# Editing an antibody Fv against an Lsr2 family protein

The target was an Lsr2 family protein from Micrococcales: MAKQFVEVLTSDFSGAQSDEVDTVQFALDGRAYEIELTPDEHTQLQEALKVYIAKSRKASAQVPAAGAKKSGGGAQRKKELAAMRKFLDLRGYDVPKRGRIKAEWEQEWVNAGKPGLD

The starting Fv, numbered sequentially along each chain, was: VH: EVQLVESGGGVVQPGRSLRLSCAASGFSLTDHRIHWVRQAPGKGPEWVAVIIGVDAIIHSADSVKGRFTISRDNSFNTLYLQMNSLGPEDTAVYYCARRDFIEPDGDLYPAVGFWGQGTLVTVSS VL: QSVLTQPPSVSGAPGQRVTISCTGSSSNIGDDKDVHWYQQLPGRAPKLLIFDDDLRPSGVPDRFSGSKSGTSASLAITGLQTEDEAYYYCQSHGRTRLDLVFGGGTKVTVL

The predicted pose of the binder on its target:
């Protein structure tokens, strides 16, 4: 009999508990924050900021991603996601602009030797 | 030194066939998505077909399915569009266009960023 | 038929701001599909002007800017110059990111 373990997180915004709750990182005025949100709450956060982003200019200095590079995991994961998306794009997948990559698709990238991650 | 050069356009009668070529230089066709896009006089561009990556995955617009076939010869780094059963609605400039990954800020953004000069196909009696 | 709707023309005097709308649907722009803009001079191939909603390729002046909200996108040209007289097309995707869908185009006239 196969066993499955599912981590269940609680939304910091609403208290809702779901296996779809995930950690969302954002920054404001150079300060990084993390929050656990449902997918709907994540979308609401994006929409709340959208009107300001739409009227903004892109700054020349980068704001550090939330979660700062402890052990370097954030920077490495960003490079992995970029390489994965390019690889999947060239395999003709309908790759989402943002959000998580399907585990099956990530496994294909791993099985191919993690192309683009040099 | 990156180039896409379309050829094979001309005037043909309705019901006839025509084969377009797109010769690529300065990059490998297998490293990109390459599209055929056509533009009728006075109209916006219309997507025709795409061939994707090493595995040559193909998708085509419904308006040309069954009549047009996209293909690629990797040894000559050349893309083809075989157009059968041509009608007046197929009159257009035909472009091949390359989907690039653009890196303005360290991240990669896909966009169709490089177009050939186009080749004119006129279907007229 | 164009999946993306643009006004057929806009005009402005030199130095003015003009905007070009691009209206899609919940299945394309409203599904957060990336929007790109092309400038086309007469007799030339389209040239990428804006990509991924609001980014400029190298060599495109910063008086060109893009935005996206809801099911619509917009291209703005500030400081309008005579050389900006051209056709402008928005481009996105249909139900998947495998195809391309284009607007019908907007002629910008500099008065």
């Amino acid at each position: 009999m196969a066993k499955q373990f599912v981590e269940v997180l609680t939304s910091d915004f609403s208290g809702a508990q779901s296996d779809e709750v995930d950690t969302v990182q954002f920054a404001l005025d150079g300060r990084a924050y993390e929050i656990e949100l449902t997918p709907d709450e994540h979308t609401q956060l994006q929409e709340a900021l959208k009107v300001y982003i739409a009227k903004s200019r892109k700054a020349s200095a980068q704001v550090p991603a939330a979660g700062a590079k402890k052990s370097g995991g954030g920077a490495q994961r960003k490079k992995e996601l970029a390489a994965m998306r390019k690889f999947l794009d060239l395999r003709g997948y309908d790759v989402p602009k943002r959000g998580r990559i399907k585990a099956e698709w990530e496994q294909e990238w791993v099985n191919a030797g993690k192309p683009g991650l040099d | 030194e990156v180039q896409l050069v379309e050829s094979g356009g001309g005037v043909v009668q309705p019901g006839r066939s025509l084969r377009l070529s797109c010769a690529a230089s300065g990059f490998s066709l297998t490293d990109h998505r390459i599209h055929w896009v056509r533009q009728a006089p006075g109209k916006g561009p219309e997507w025709v077909a795409v061939i994707i990556g090493v595995d040559a995955i193909i998708h085509s617009a419904d308006s040309v399915k069954g009549r047009f076939t996209i293909s690629r010869d990797n040894s000559f780094n050349t893309l083809y569009l075989q157009m059968n059963s041509l009608g007046p609605e197929d009159t257009a400039v035909y472009y091949c266009a390359r989907r690039d990954f653009i890196e303005p800020d360290g991240d990669l953004y896909p966009a169709v960023g490089f177009w050939g000069q186009g080749t004119l196909v006129t279907v007229s009696s | 038929q164009s999946v993306l709707t643009q006004p057929p023309s806009v005009s402005g005097a030199p130095g003015q701001r003009v905007t070009i709308s691009c209206t899609g649907s919940s299945s394309n722009i409203g599904d957060d599909k990336d929007v790109h803009w092309y400038q086309q001079l007469p007799g030339r191939a389209p040239k990428l002007l804006i990509f991924d909603d609001d980014l400029r390729p190298s060599g495109v002046p910063d008086r060109f800017s893009g935005s996206k909200s809801g099911t619509s996108a917009s291209l703005a040209i500030t400081g309008l110059q005579t050389e900006d007289e051209a056709y402008y097309y928005c481009q996105s995707h249909g139900r998947t990111r495998l195809d391309l869908v284009f607007g019908g185009g907007t002629k910008v006239t500099v008065l």

All structures and binding effects here were predicted from modelled interfaces, and none was measured.

## Step 1: H:I57->Y + H:R99->H + H:F101->D

H:I57 lay against R91, H:R99 formed a salt bridge with D89, and H:F101 covered K86 and D89 (H: and L: mark the binder's heavy and light chains; target residues have no prefix). With these residues replaced, predicted association was strongly disfavored relative to the starting design, which remained the current lead.

The variant could not be placed reliably. Trading an arginine and an aromatic ring for histidine and aspartate plausibly made a poor setting for the acidic D89.

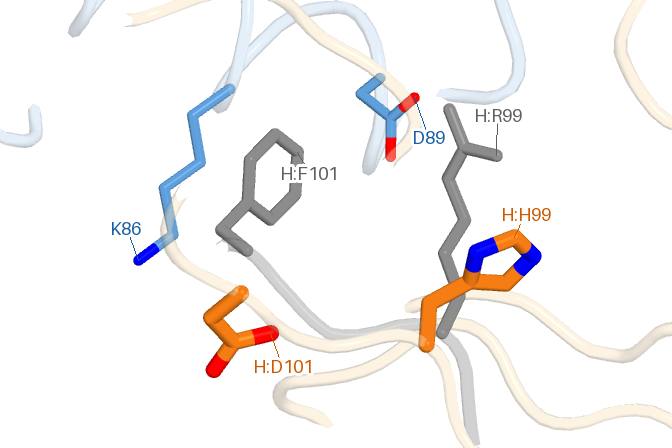
H:F101->D + H:R99->H overlaid on the earlier pose near K86 and D89, with old side chains gray, new ones orange and target residues blue. Each close-up shows one of several predicted models, with close polar atoms joined by dashes; the text goes by what most predictions agree on, which may be fewer bonds.

## Step 2: H:R33->M + H:G53->Y + H:L108->W

H:R33 paired with D89 and hydrogen-bonded to the backbone of D89 and Y93. H:G53 grazed L90, and H:L108 rested on K86. The variant's predicted affinity sank far below that of the current lead.

Again no dependable pose emerged. Methionine cannot reproduce arginine's polar bonds, and the new rings may have been too bulky.

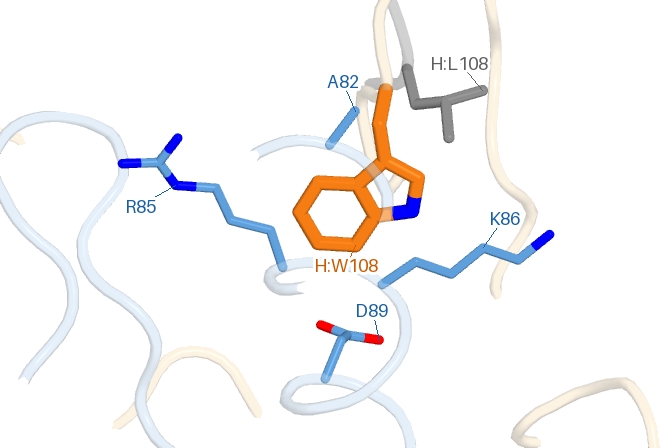
H:L108->W overlaid on the earlier pose, with A82, R85, K86 and D89.

## Step 3: H:I57->V + H:D105->N + L:T96->K

H:I57 sat against R91 and L:T96 against D94, while H:D105 had no stable partner. With these edits, the binder was predicted to grip the target less well.

H:V57 and L:K96 only brushed those residues, and H:N105 just reached K78. The pose shifted, and despite some new contacts, the salt bridges from L:D32 to R98 and L:D53 to K97 were lost. Looser packing may have allowed the slip.

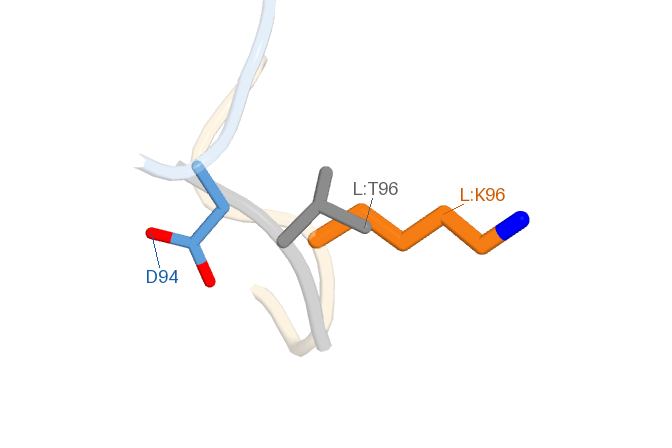
L:T96->K beside D94.

## Step 4: H:D31->I + L:D53->G + L:L55->M

H:D31 skimmed L90, L:D53 formed a salt bridge with K97, and L:L55 made no lasting contact. Modelled target engagement was reduced relative to the current lead.

H:I31 gained no real hold on L90, and the binder moved. Removing a carboxylate beside K97 was a likely cost, although that edit was not isolated.

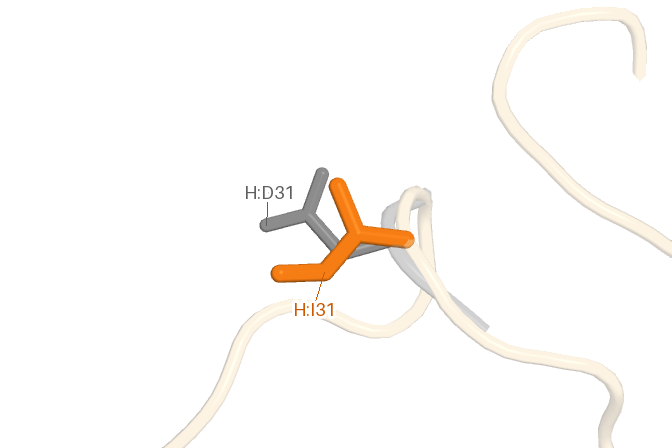
H:D31->I, with no target residue close enough to draw.

## Step 5: H:F101->Y + H:D107->I + L:L98->K

H:F101 lay over K86 and D89, H:D107 packed and paired with K78, and L:L98 rested on G92. In predicted binding, the advantage went to the variant, which became the current lead.

H:Y101 kept the ring's packing, extended it to L90 and hydrogen-bonded to D89. H:I107 still lay along K78 without the salt bridge, L:K98 bonded to the G92 backbone, and L:D34 settled against K97. Offering donors to a carboxylate and a backbone carbonyl probably helped, but the credit belonged to the whole set.

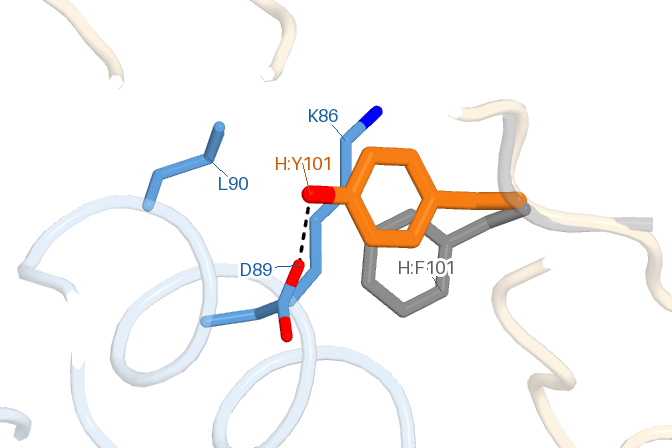
H:F101->Y with K86, D89 and L90, the old binder overlaid on the new pose.

## Step 6: H:V54->P + L:R95->E + L:R97->K

Of these residues, only L:R97 consistently met the target, packing against D94 and bonding to it through its own backbone. Set against the current lead, the variant was superior in computed binding and was carried forward.

L:K97 retained the packing, H:P54 grazed L90, and L:E95 found no partner. Elsewhere H:L108 reached R85, while H:D105 lost a backbone bond to K78. These contacts did not readily explain the gain.

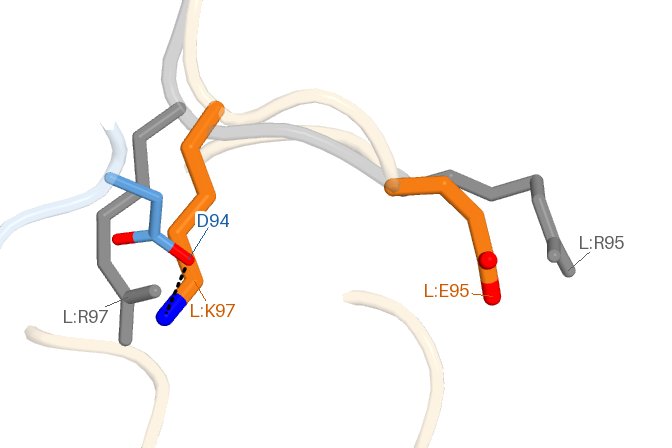
L:R97->K + L:R95->E with D94, the old binder overlaid on the new pose.

## Step 7: H:R99->Q + L:D53->N

H:R99 held its salt bridge with D89, whereas L:D53 had no persistent contact in this lead. For the binder carrying the neutral amides, predicted association was disfavored.

H:Q99 still hydrogen-bonded to D89, but H:R33 lost its packing there and its bond to the Y93 backbone. This suggested that D89 prefers a charged partner, and that H:R99 helps keep H:R33 seated.

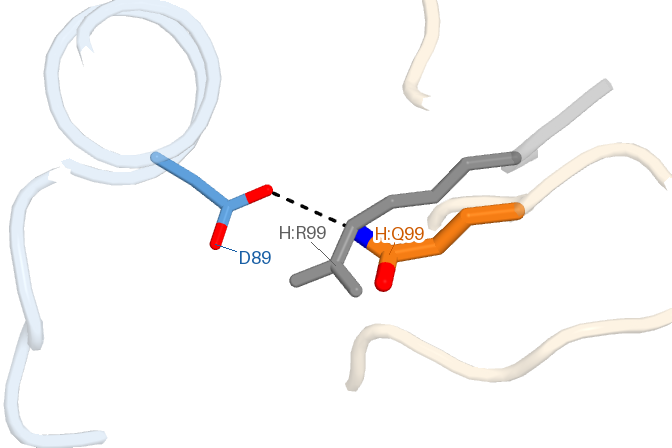
H:R99->Q beside D89.

## Step 8: H:D31->G + H:Y101->D + L:D54->R

H:Y101 spanned K86, D89 and L90 and bonded to D89. H:D31 lightly touched K86 and L90, and L:D54 had no regular partner. Expected affinity fell far below that of the current lead.

In a shifted pose, H:D101 paired with K86 and the H:G31 backbone bonded to it too, while H:L108 lost its packing there. The new carboxylate also sat near D89. That repulsion and the missing ring probably outweighed the new salt bridge.

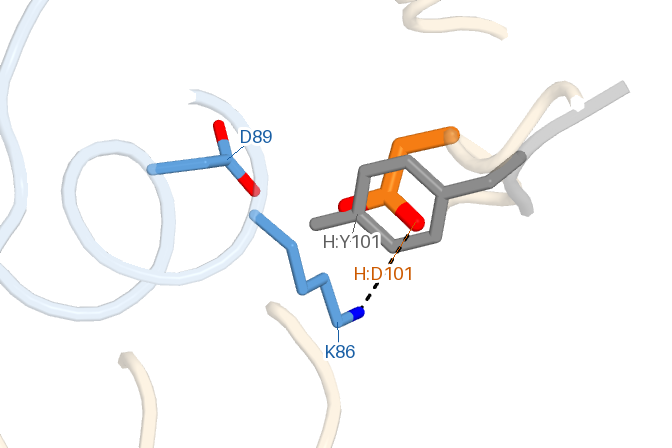
H:Y101->D with K86 and D89, the old binder overlaid on the new pose.

## Step 9: H:H32->V + L:K97->R

H:H32 was at the edge of L90, and L:K97 lay against D94. With these edits, the modelled grip was weaker than the current lead's.

Both replacements made much the same contacts, and H:D105 even regained its backbone bond to K78, so the interface offered no clear explanation.

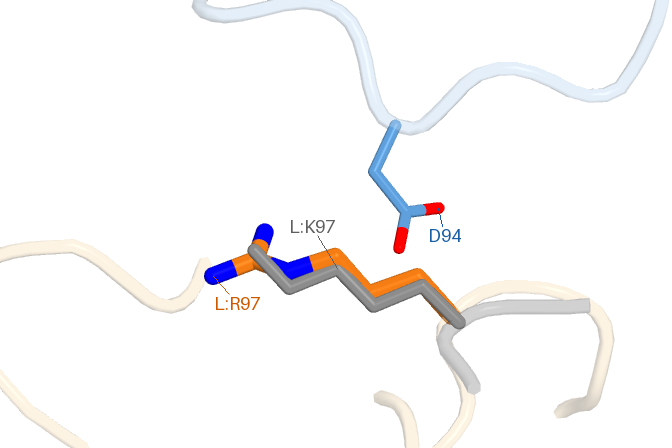
L:K97->R beside D94.

## Step 10: H:Y101->F + L:I29->L + L:K97->L

H:Y101 bonded to D89 while packing from K86 to L90, L:K97 met D94, and L:I29 made no stable contact. The edits reduced predicted engagement.

H:F101 lost the hydrogen bond and the L90 contact, and H:L108 left R85. L:L97 kept its packing and added a backbone bond to D94, which made the missing hydroxyl the likelier cause.

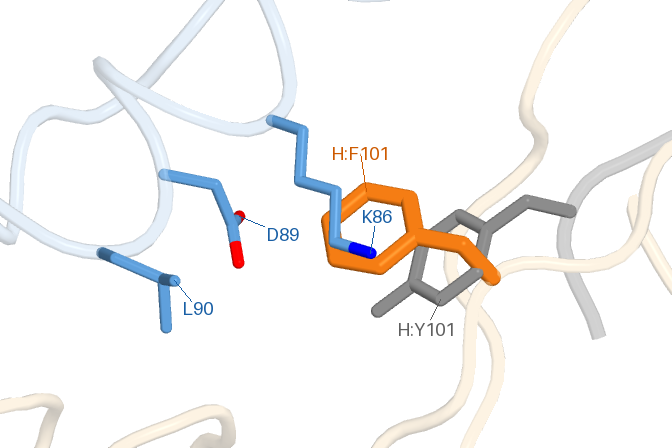
H:Y101->F with K86, D89 and L90.

## Step 11: H:P104->I + L:D99->E

Neither H:P104 in CDR-H3 nor L:D99 in CDR-L3 touched the target consistently. The predicted binding advantage lay with the variant, which became the current lead.

The new side chains found no steady partners either. H:D105 recovered its backbone bond to K78, and H:L108 lost R85. An indirect effect on loop shape was possible, but the same K78 bond had accompanied a loss in step 9, so the cause remained open.

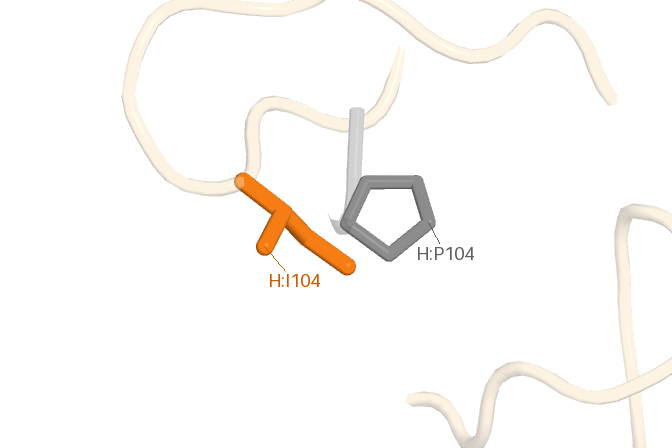
H:P104->I, with no target residue near enough to show.

## Step 12: H:I52->A + H:D105->G + L:T96->F

H:I52 packed against L90 and G92, the H:D105 backbone bonded to K78, and L:T96 brushed D94. Compared with the current lead, this variant's computed binding was far inferior.

H:A52 scarcely reached L90, H:G105 only grazed K78, and L:F96 had no stable contact. The binder shifted, gaining contacts at D94 and K97 but losing others, including H:R33's bond to Y93. Lost hydrophobic bulk and a more flexible CDR-H3 could both have contributed.

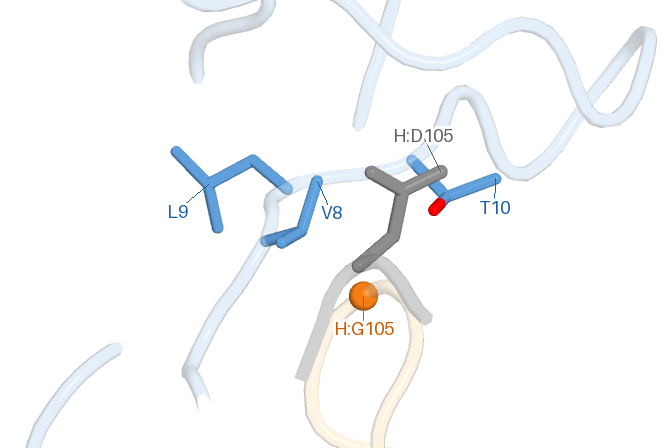
H:D105->G with V8, L9 and T10, the old binder overlaid on the new pose.

## Step 13: H:R99->Q + L:D53->N + L:K97->P

H:R99 paired with D89, and in this lead L:D53 paired with the target's K97. L:K97 packed against D94 and hydrogen-bonded to D94 and V95. Predicted association was strongly disfavored for the variant.

Both salt bridges disappeared, although H:Q99 kept a hydrogen bond to D89. L:P97 retained only the packing. Proline lacks a backbone NH and constrains the loop, which may explain the larger loss than in step 7, though the lead had also changed.

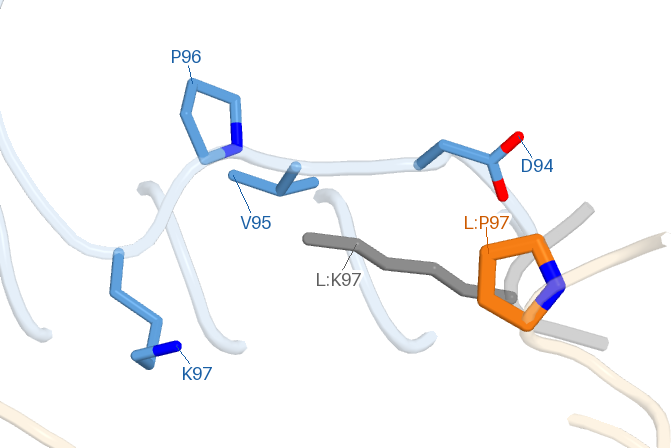
L:K97->P with the target's D94, V95, P96 and K97.

## Step 14: H:R99->N + H:Y101->F + L:K97->R

H:R99 and H:Y101 both bonded to D89, while L:K97 engaged D94 and V95. Predicted affinity dropped far below that of the current lead.

The short H:N99 hardly reached D89, and H:F101 lost its hydrogen bond and L90 packing. L:R97 held D94 but not V95. Stripping polar partners from D89 was probably the main cost.

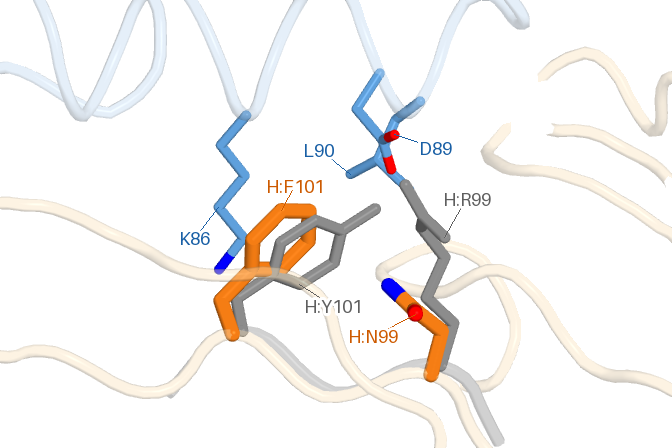
H:Y101->F + H:R99->N with K86, D89 and L90.

## Step 15: H:Y101->N + H:D105->W

H:Y101 covered the helix at K86, D89 and L90, and H:D105 bonded to K78 through its backbone. With these edits, the binder was expected to grip much less well.

H:N101 made only glancing contact with D89, while H:W105 lay against A27, outside the usual site. The pose moved and H:I107 left K78. Asparagine was presumably too small to replace the ring, and tryptophan may have displaced the loop.

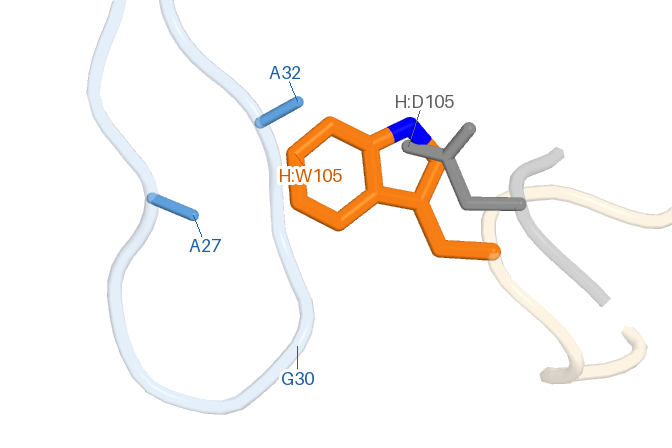
H:D105->W with A27, G30 and A32, the old binder overlaid on the new pose.

## Step 16: H:P54->V + H:Y101->F + L:E99->D

These edits restored starting residues. H:P54 had skimmed L90, H:Y101 had packed on the helix and bonded to D89, and L:E99 had lacked a steady partner. Computed engagement was reduced relative to the current lead.

Phenylalanine again gave up the D89 bond and L90 contact, and neither other replacement engaged the target. The pose shifted, taking H:I107 from K78 to R98. The result fitted a preference for tyrosine without isolating it.

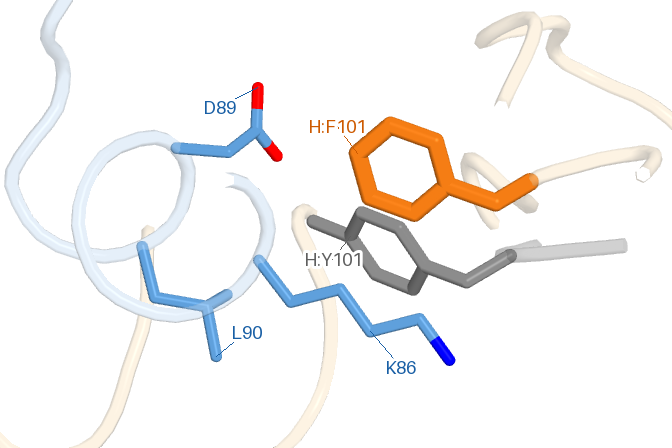
H:Y101->F beside K86, D89 and L90.

## Step 17: H:I52->F + L:T96->S

H:I52 sat against L90 and G92, and L:T96 just touched D94. Set against the current lead, the variant was inferior in predicted binding.

H:F52 kept the same partners, while L:S96 lost touch with D94. The binder shifted, losing H:R33's bond to Y93 and the H:D105 and H:I107 contacts with K78. The larger ring may have fitted only by disturbing the rest of the interface.

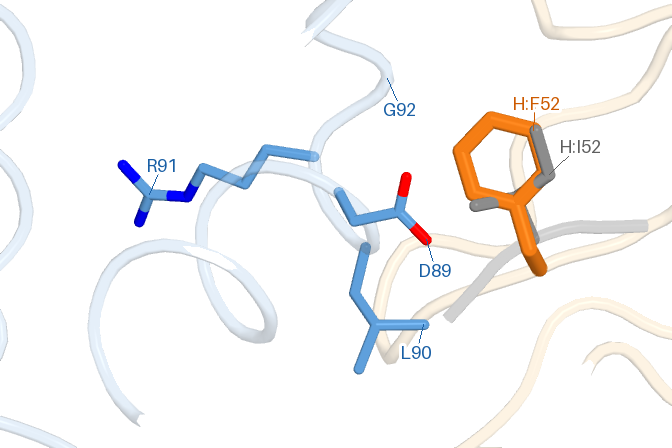
H:I52->F with D89, L90, R91 and G92, the old binder overlaid on the new pose.

## The final design and what the target wants

The best design came from step 11 and also carried the edits of steps 5 and 6. It was predicted to bind far better than the start, with moderate confidence in its modelled interface.

Its sequence was: VH: EVQLVESGGGVVQPGRSLRLSCAASGFSLTDHRIHWVRQAPGKGPEWVAVIIGPDAIIHSADSVKGRFTISRDNSFNTLYLQMNSLGPEDTAVYYCARRDYIEIDGILYPAVGFWGQGTLVTVSS VL: QSVLTQPPSVSGAPGQRVTISCTGSSSNIGDDKDVHWYQQLPGRAPKLLIFDDDLRPSGVPDRFSGSKSGTSASLAITGLQTEDEAYYYCQSHGETKKELVFGGGTKVTVL

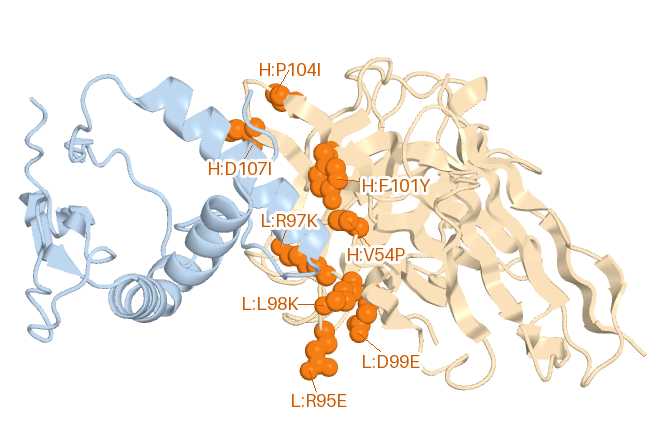
The final complex, with the target pale blue, the binder pale orange and side chains that differ from the start as orange spheres.

The predictions favor surrounding D89 with positive charge and hydrogen-bond donors, supplied by H:R33, H:R99 and H:Y101. The tyrosine also packs across K86 and L90, and every variant that replaced it fared worse, although always alongside other edits. Nearby, the models favor medium-sized aliphatic side chains: H:I52 on L90 and G92, H:I57 on R91, H:I107 along K78, and H:L108 on A82 and K86.

Along the target's loop, the favored design places L:K98 at the G92 backbone, L:K97 at D94 and V95, and the acidic L:D52 and L:D53 opposite the target's K97. H:P54, H:I104, L:E95 and L:E99 came with predicted gains, but their roles remain unexplained.

The predictions argue against neutralizing the arginines at D89, putting a small or acidic residue at H:101, shrinking or enlarging H:I52, removing the L:D53 carboxylate, or introducing proline at L:97. Because the edits always came in groups, each of these preferences is an inference, strongest where it recurred, as at H:99 and H:101.